How can a small protein grip a surface that is greasy in one place and polar in the next? Threonylcarbamoyl-AMP synthase from Gammaproteobacteria poses this problem, with hydrophobic side chains on its strands and charged and hydrogen-bonding groups on nearby loops. A binder must repay each polar group it buries for the water it displaces.

Target sequence: MKLLSYDEAAFALQNGEVIAYPTEGVYGLAADATNQSAVERLLAMKQRASSKGFIVMSASLEKLGSLIEPLNAAERTEVLESYRGGFRYTWIVPAKESVPHYLRGDFSTLAIRVTNHPDALALCERMPVGVVSTSANLHQEAPLMSPEAIIEVFGANIAGVMVGETGGLSSPTRIVNLKTKAVIRA

Starting minibinder, 64 residues: SYEEILDNMKKVYLLFNDKEIKEAYEKAKEIYEKSGGKEVSEEFEKAVKSHKKAVDEYFDDDGQ

In silico complex, binder last:
Amino acid sequence: MKLLSYDEAAFALQNGEVIAYPTEGVYGLAADATNQSAVERLLAMKQRASSKGFIVMSASLEKLGSLIEPLNAAERTEVLESYRGGFRYTWIVPAKESVPHYLRGDFSTLAIRVTNHPDALALCERMPVGVVSTSANLHQEAPLMSPEAIIEVFGANIAGVMVGETGGLSSPTRIVNLKTKAVIRA
Amino acid sequence: SYEEILDNMKKVYLLFNDKEIKEAYEKAKEIYEKSGGKEVSEEFEKAVKSHKKAVDEYFDDDGQ
Repeated sequence: MKLLSYDEAAFALQNGEVIAYPTEGVYGLAADATNQSAVERLLAMKQRASSKGFIVMSASLEKLGSLIEPLNAAERTEVLESYRGGFRYTWIVPAKESVPHYLRGDFSTLAIRVTNHPDALALCERMPVGVVSTSANLHQEAPLMSPEAIIEVFGANIAGVMVGETGGLSSPTRIVNLKTKAVIRA
Repeated sequence: SYEEILDNMKKVYLLFNDKEIKEAYEKAKEIYEKSGGKEVSEEFEKAVKSHKKAVDEYFDDDGQ
């Protein structure tokens, strides 16, 4: 079983590998957001070759600056405050035109999260931009709950499982469009 | 209100243009219009739940 330190996990990601890691809820699978082939392999592992709803997770809005249009002060505050209440938000924000289609498809927006989970934050702080992140499960199956289960299912296709503990939150994130305030998922 | 629910479902469909999200919105809209914009049925609620399921599958983020 390959358990990865924060440094080993970040190094694996930067070399184009996929890893499993703990998040605020369950384990996730991650690929470097700037590496198209790694993101495409992540999709193939999920047995959903054409998922279009990627979430880009990062340590800060600043790190996401190459991907998203600038947010004004009130918008930045709203995003950062959303994480202080113990709720998990996925924000739909305007994407820069330069963002490749493998991240945003034909749409002008990205789904983002700024994590405050200690282990996920430690990983994202080591990344230049962030990671594409999805749950650690096969399509329509329950999330895998342990490093051992993850290795059993995904082990041939990942560098390992990063150290840490999941936050245990069971519900999907709230998804809101920052500019329009449309609630995509409550 | 039911009109607010439909408006939100439409906004979601237009943002992502996903086939399943679109179909669920169109079904809910059809049911609502047949009711004359008044109190709606379990069929409307099922269409709303189908829309939510399609959104969940679109993002594939099962609790992370």

None of these binders has been made or tested, so all structures and outcomes are predictions. At the start, the binder's first and third helices meet the target around Ile184, while its acidic tail reaches toward target Ser133, Thr134 and Ser135. Each design mutates the running best, and only a superior design replaces it.

## F16E and V55K

What happens when binder Phe16 and Val55 take on charges through F16E and V55K? The design is inferior by the score, and the starting sequence stays.

Both original side chains lie against target Ile184, and Phe16 also meets target Ile92. The variant has no reliable predicted placement. Charges probably suit this hydrophobic patch poorly, but neither mutation can be blamed alone.

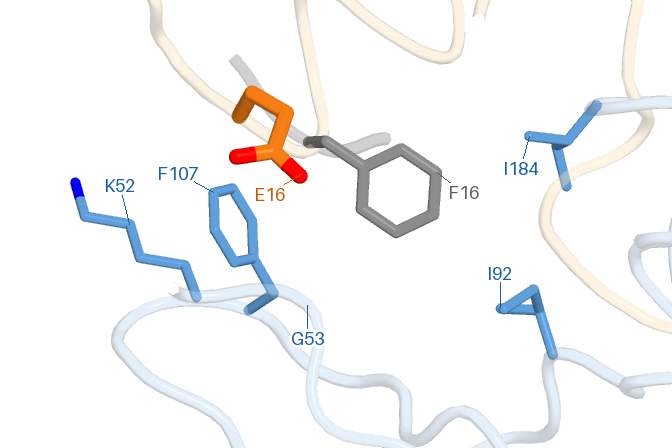
F16E is overlaid on the earlier pose near target Ile92, Phe107 and Ile184, with the old side chain gray, the new one orange and target residues blue. Throughout, dashed lines are the polar contacts of just the one model drawn; the text goes by what most predictions agree on, which may be fewer bonds.

## Q64S

Does shortening the binder's last residue with Q64S matter? By the score it makes little difference, and the mutation is not kept.

Gln64 lies along target Ser133 through Ser135 and hydrogen-bonds to Ser133. Serine retains only the contact with Ser135 and a backbone bond to target Arg113, suggesting that glutamine's extra reach is dispensable here.

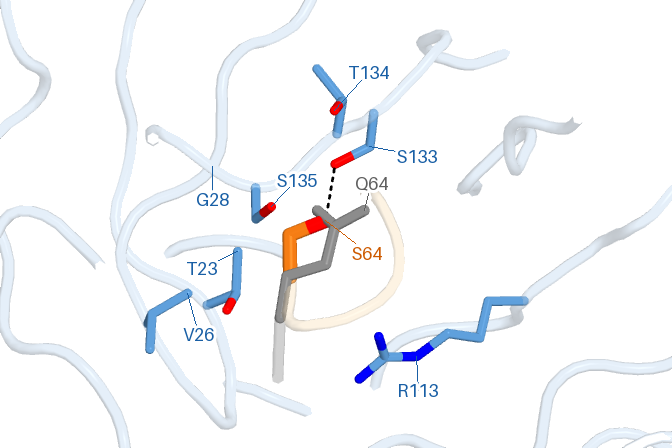
Q64S is shown with target Arg113, Ser133, Thr134 and Ser135.

## E57N

What if E57N removes a charge from the third helix? The design is about level with the running best, so Glu57 stays.

Glutamate hydrogen-bonds to target Gln140, whereas asparagine only grazes that residue and His139. Binder Asp60 gains contacts with target Ser135 and His139, which may offset the loss.

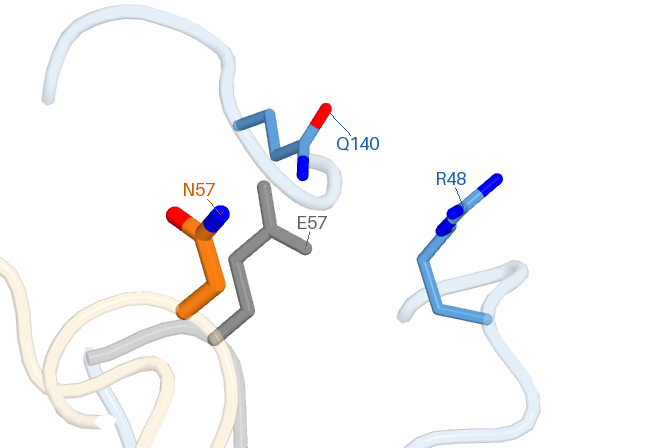
E57N is shown with target Arg48 and Gln140.

## F16L and E57D

How do the smaller side chains of F16L and E57D fare together? The score is essentially unchanged, and neither is carried forward.

Leucine merely brushes target Ile92 and Ile184, where phenylalanine rests more fully. Binder Asp57 exchanges the bond to target Gln140 for a backbone bond to target Arg48. The effects may be small, or they may cancel.

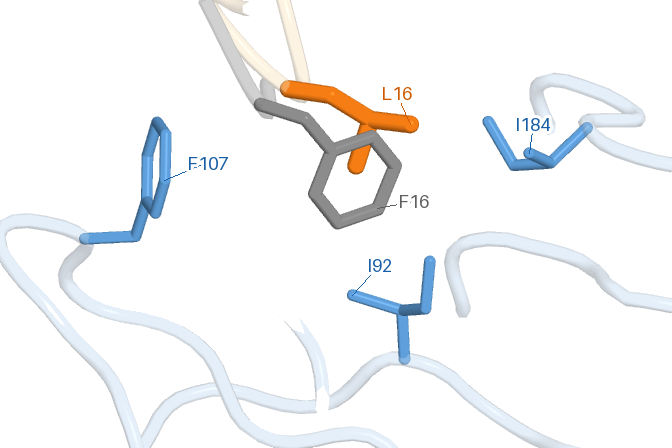
F16L is shown with target Ile92, Phe107 and Ile184.

## G63L

What comes of giving the tail's glycine a side chain with G63L? This design is far superior by the score and becomes the running best.

Gly63 bonds through its backbone to target Val26 and Arg88. Leu63 instead makes a backbone bond to target Ser135 and nestles against Ser135, Pro143 and Pro172. Proline rings offer nonpolar surface, so leucine plausibly adds burial while restraining a flexible tail.

Other contacts shift too. Binder Asp60 and Tyr58 gain backbone bonds to target Asn137 and Lys52 respectively, while binder Gln64 loses its bond to Arg88.

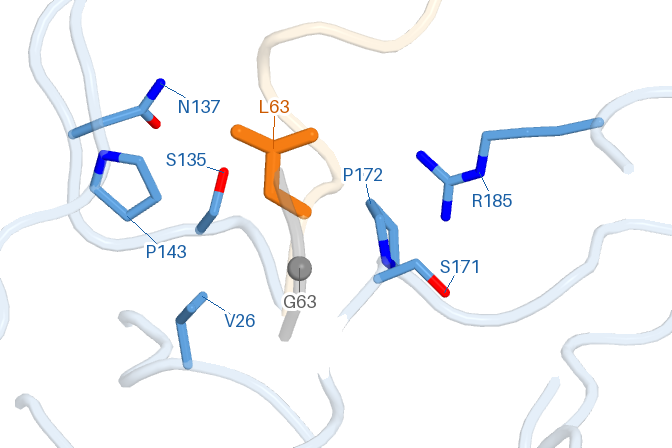
G63L is shown with target Val26, Ser135, Pro143 and Pro172.

## K11G and D62T

What follows from pairing K11G in the first helix with D62T in the tail? The result is far inferior by the score, and both are discarded.

Glycine loses Lys11's contact with target Ala182 and may loosen the helix. Threonine still touches target Ile55 but lacks Asp62's salt bridge to target Arg48 and its backbone bonds to Ser135 and Arg185. Either mutation, or both, could be responsible.

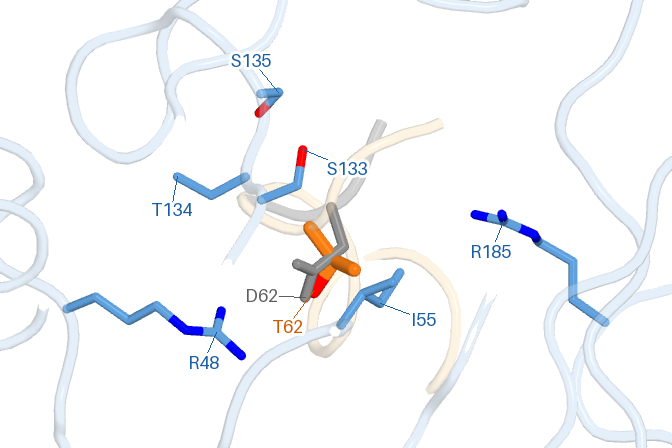
D62T is shown with target Arg48, Ile55, Ser135 and Arg185.

## N8I

How does the first helix respond when N8I replaces an amide with a hydrocarbon? By the score the design is far inferior, so Asn8 remains.

Asn8 hydrogen-bonds to the backbone of target Val183, which an isoleucine side chain cannot do. That loss is a likely cause, although the variant's placement is too uncertain to reveal its contacts.

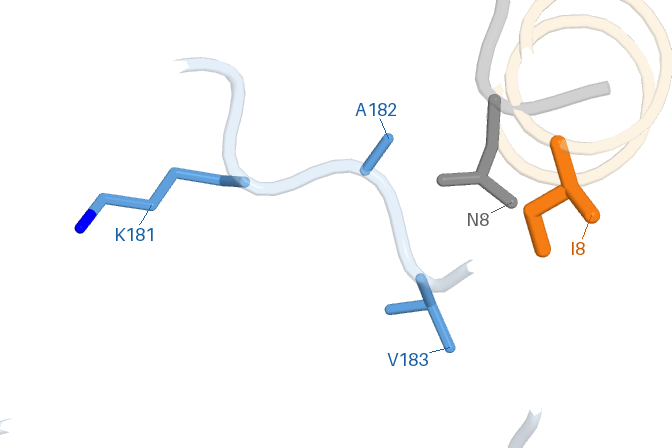
N8I is overlaid on the earlier pose beside target Lys181, Ala182 and Val183.

## L14E

Does it matter if L14E puts an acid on the first helix? It does: the design is superior by the score, and Glu14 joins Leu63 in the running best.

Neither leucine nor glutamate touches the target consistently, so contacts do not explain the gain. Glutamate may simply suit a water-facing position better.

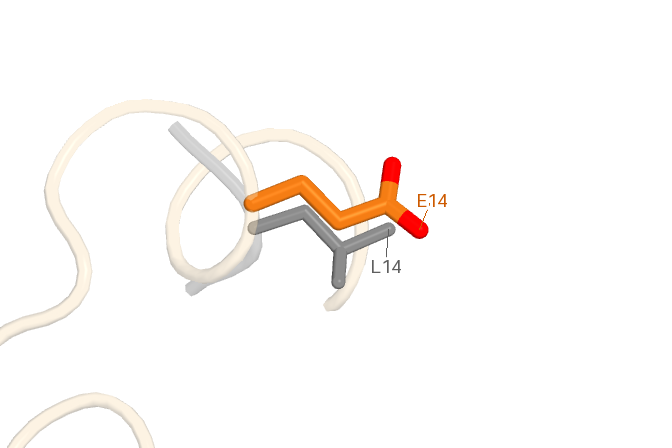
L14E is shown with no target residue near enough to draw.

## N8D

What about N8D, which keeps asparagine's shape but adds a charge? It proves far inferior by the score and is dropped.

Asp8 loses the bond to target Val183 and finds no lasting partner. Asparagine's side chain can donate a hydrogen bond, unlike aspartate's or isoleucine's, so a need for a donor would explain both outcomes at this position.

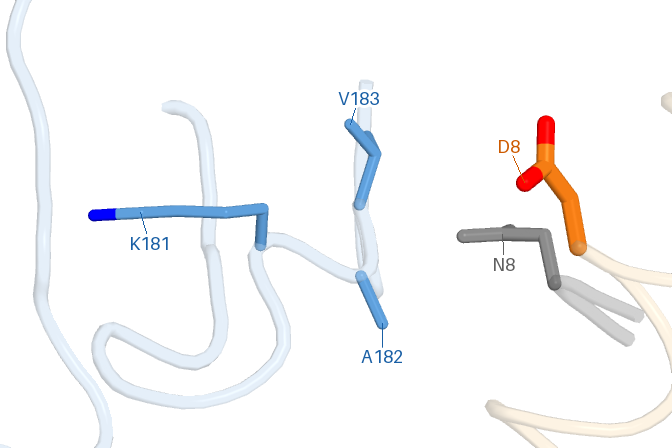
N8D is shown with target Lys181, Ala182 and Val183.

## L63F

How does an aromatic ring fare in the tail with L63F? The design is inferior by the score, leaving Leu63 in place.

Phenylalanine keeps the backbone bond to target Ser135 and the contact with Pro143, but trades Pro172 for Asn137. Binder Asp61 loses its salt bridge to target Lys46, and binder Asp60 its bond to Asn137. The ring seems to disturb its neighbours more than new backbone bonds from binder Gln64 can repay.

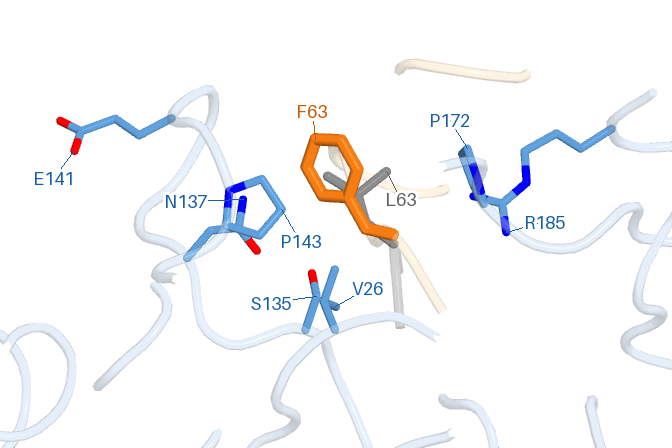
L63F is shown with target Ser135, Asn137, Pro143 and Pro172.

## L15H

What does a polar ring bring to the first helix through L15H? The score barely moves, and the running best stands.

Leu15 touches target Ile92, while histidine also reaches Phe107 and Ile184. Further contacts appear elsewhere, yet bring no clear gain, perhaps because burying histidine carries its own cost.

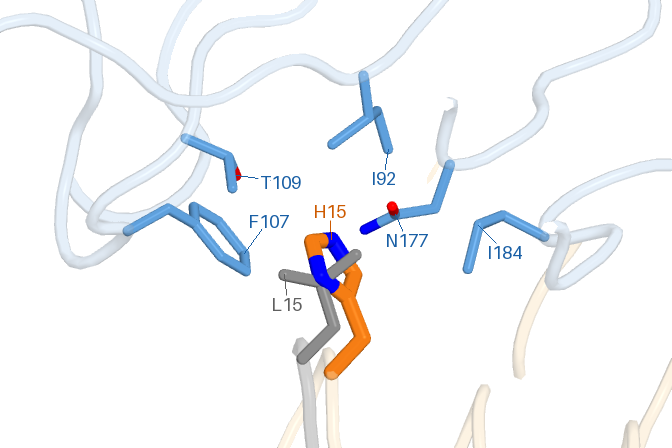
L15H is shown with target Ile92, Phe107 and Ile184.

## L63Y

And if L63Y gives the tail a ring bearing a hydroxyl? That design is far inferior by the score and is set aside.

Tyrosine reaches target Pro143 and Pro172 but loses the backbone bond to Ser135. Binder Asp60 and Asp62 also lose backbone bonds, to target Asn137 and Ser135 respectively. As with phenylalanine, excess bulk appears to pull the tail out of alignment.

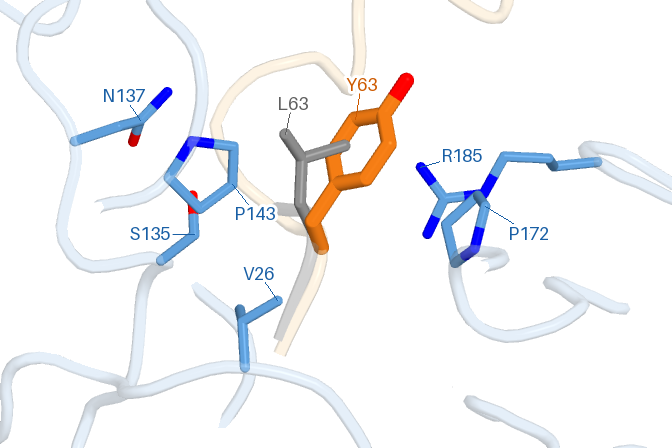
L63Y is shown with target Ser135, Asn137, Pro143 and Pro172.

## L15Q and F16Y

What happens when L15Q and F16Y make adjacent helix positions more polar? The pair is superior by the score, and both enter the running best.

Gln15 gives up leucine's contact with target Ile92 and hydrogen-bonds to target Thr109 and Asn177. Tyr16 also leaves Ile92 but stays against Phe107 and Ile184, while binder Lys11 gains a bond to the backbone of target Thr180. Satisfying the patch's polar rim may be the benefit, though neither mutation is tried alone.

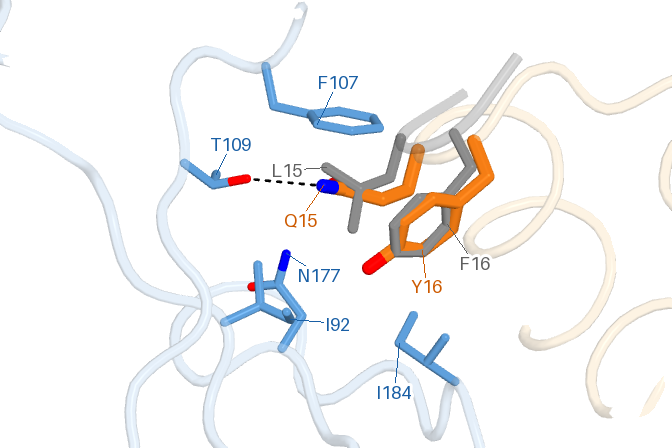
L15Q and F16Y are shown with target Ile92, Phe107, Thr109, Asn177 and Ile184.

## D60A

Does removing a tail carboxylate with D60A change anything? The design roughly ties with the running best, which keeps Asp60.

Alanine preserves both the backbone bond to target Asn137 and the contact with target Gln140. Neither interaction appears to need the charge.

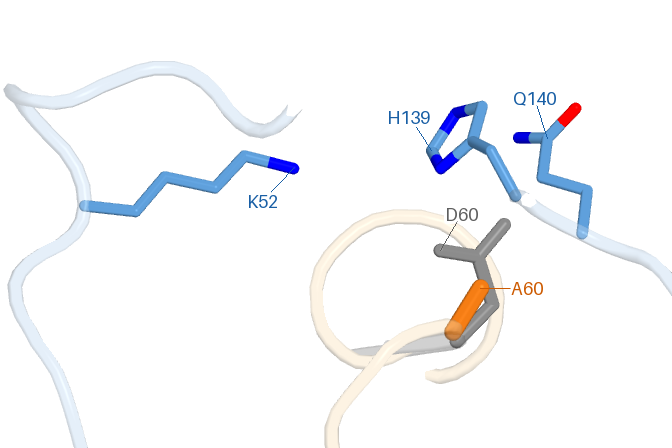
D60A is shown with target Lys52, His139 and Gln140.

## D61R and D62F

What if the neighbouring acids are replaced through D61R and D62F? By the score this design is far inferior, and neither mutation is kept.

Asp61 forms a salt bridge with target Lys46 and bonds to Thr134, Ser135 and His139, whereas arginine only skims target Gln140. Phe62 leans on target Arg48 without aspartate's salt bridge, and binder Leu63 loses its hold on Ser135. Lost charge pairing and added bulk probably unseat the tail, though each mutation's share is unknown.

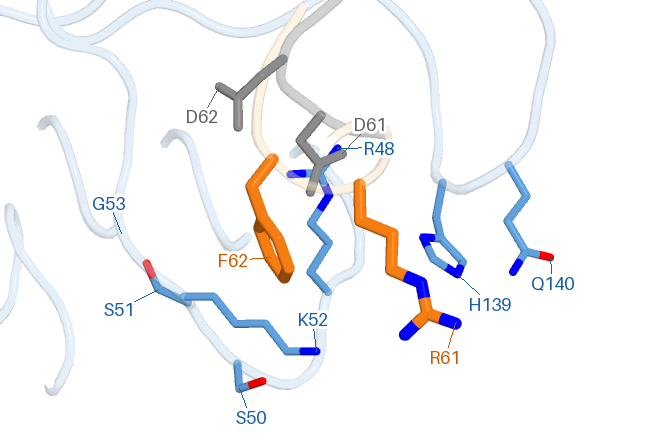
D61R and D62F are shown near target Arg48, His139 and Gln140, with the old binder overlaid on the new pose.

## What the target asks of a binder

The overall best design carries L14E, L15Q, F16Y and G63L. It is far superior to the start by the score, and its interface is predicted with confidence.

Final sequence: SYEEILDNMKKVYEQYNDKEIKEAYEKAKEIYEKSGGKEVSEEFEKAVKSHKKAVDEYFDDDLQ

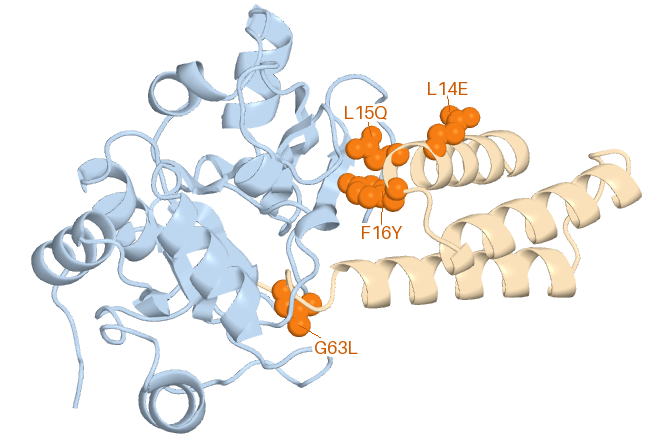
The final complex shows the target in pale blue and the binder in pale orange, with side chains that differ from the start as orange spheres.

In the binder's helices, the predictions favor a hydrogen-bond donor at position 8 for the backbone of target Val183. They also favor nonpolar cover for target Ile184, supplied by binder Val12, Tyr16 and Phe59. Alongside Tyr16, glutamine at 15 suits target Thr109 and Asn177, and glutamate is preferred to leucine at 14, outside the interface.

In the tail, the predictions favor acids at 61 and 62 facing target Lys46 and Arg48, then leucine at 63 against target Pro143 and Pro172, with the backbone bonded to Ser135. Binder positions 57, 60 and 64 tolerate the smaller residues tried. The changes to avoid are charging 16 and 55 together, removing the donor at 8, replacing the acids at 61 and 62 with bulky residues, and putting an aromatic ring at 63.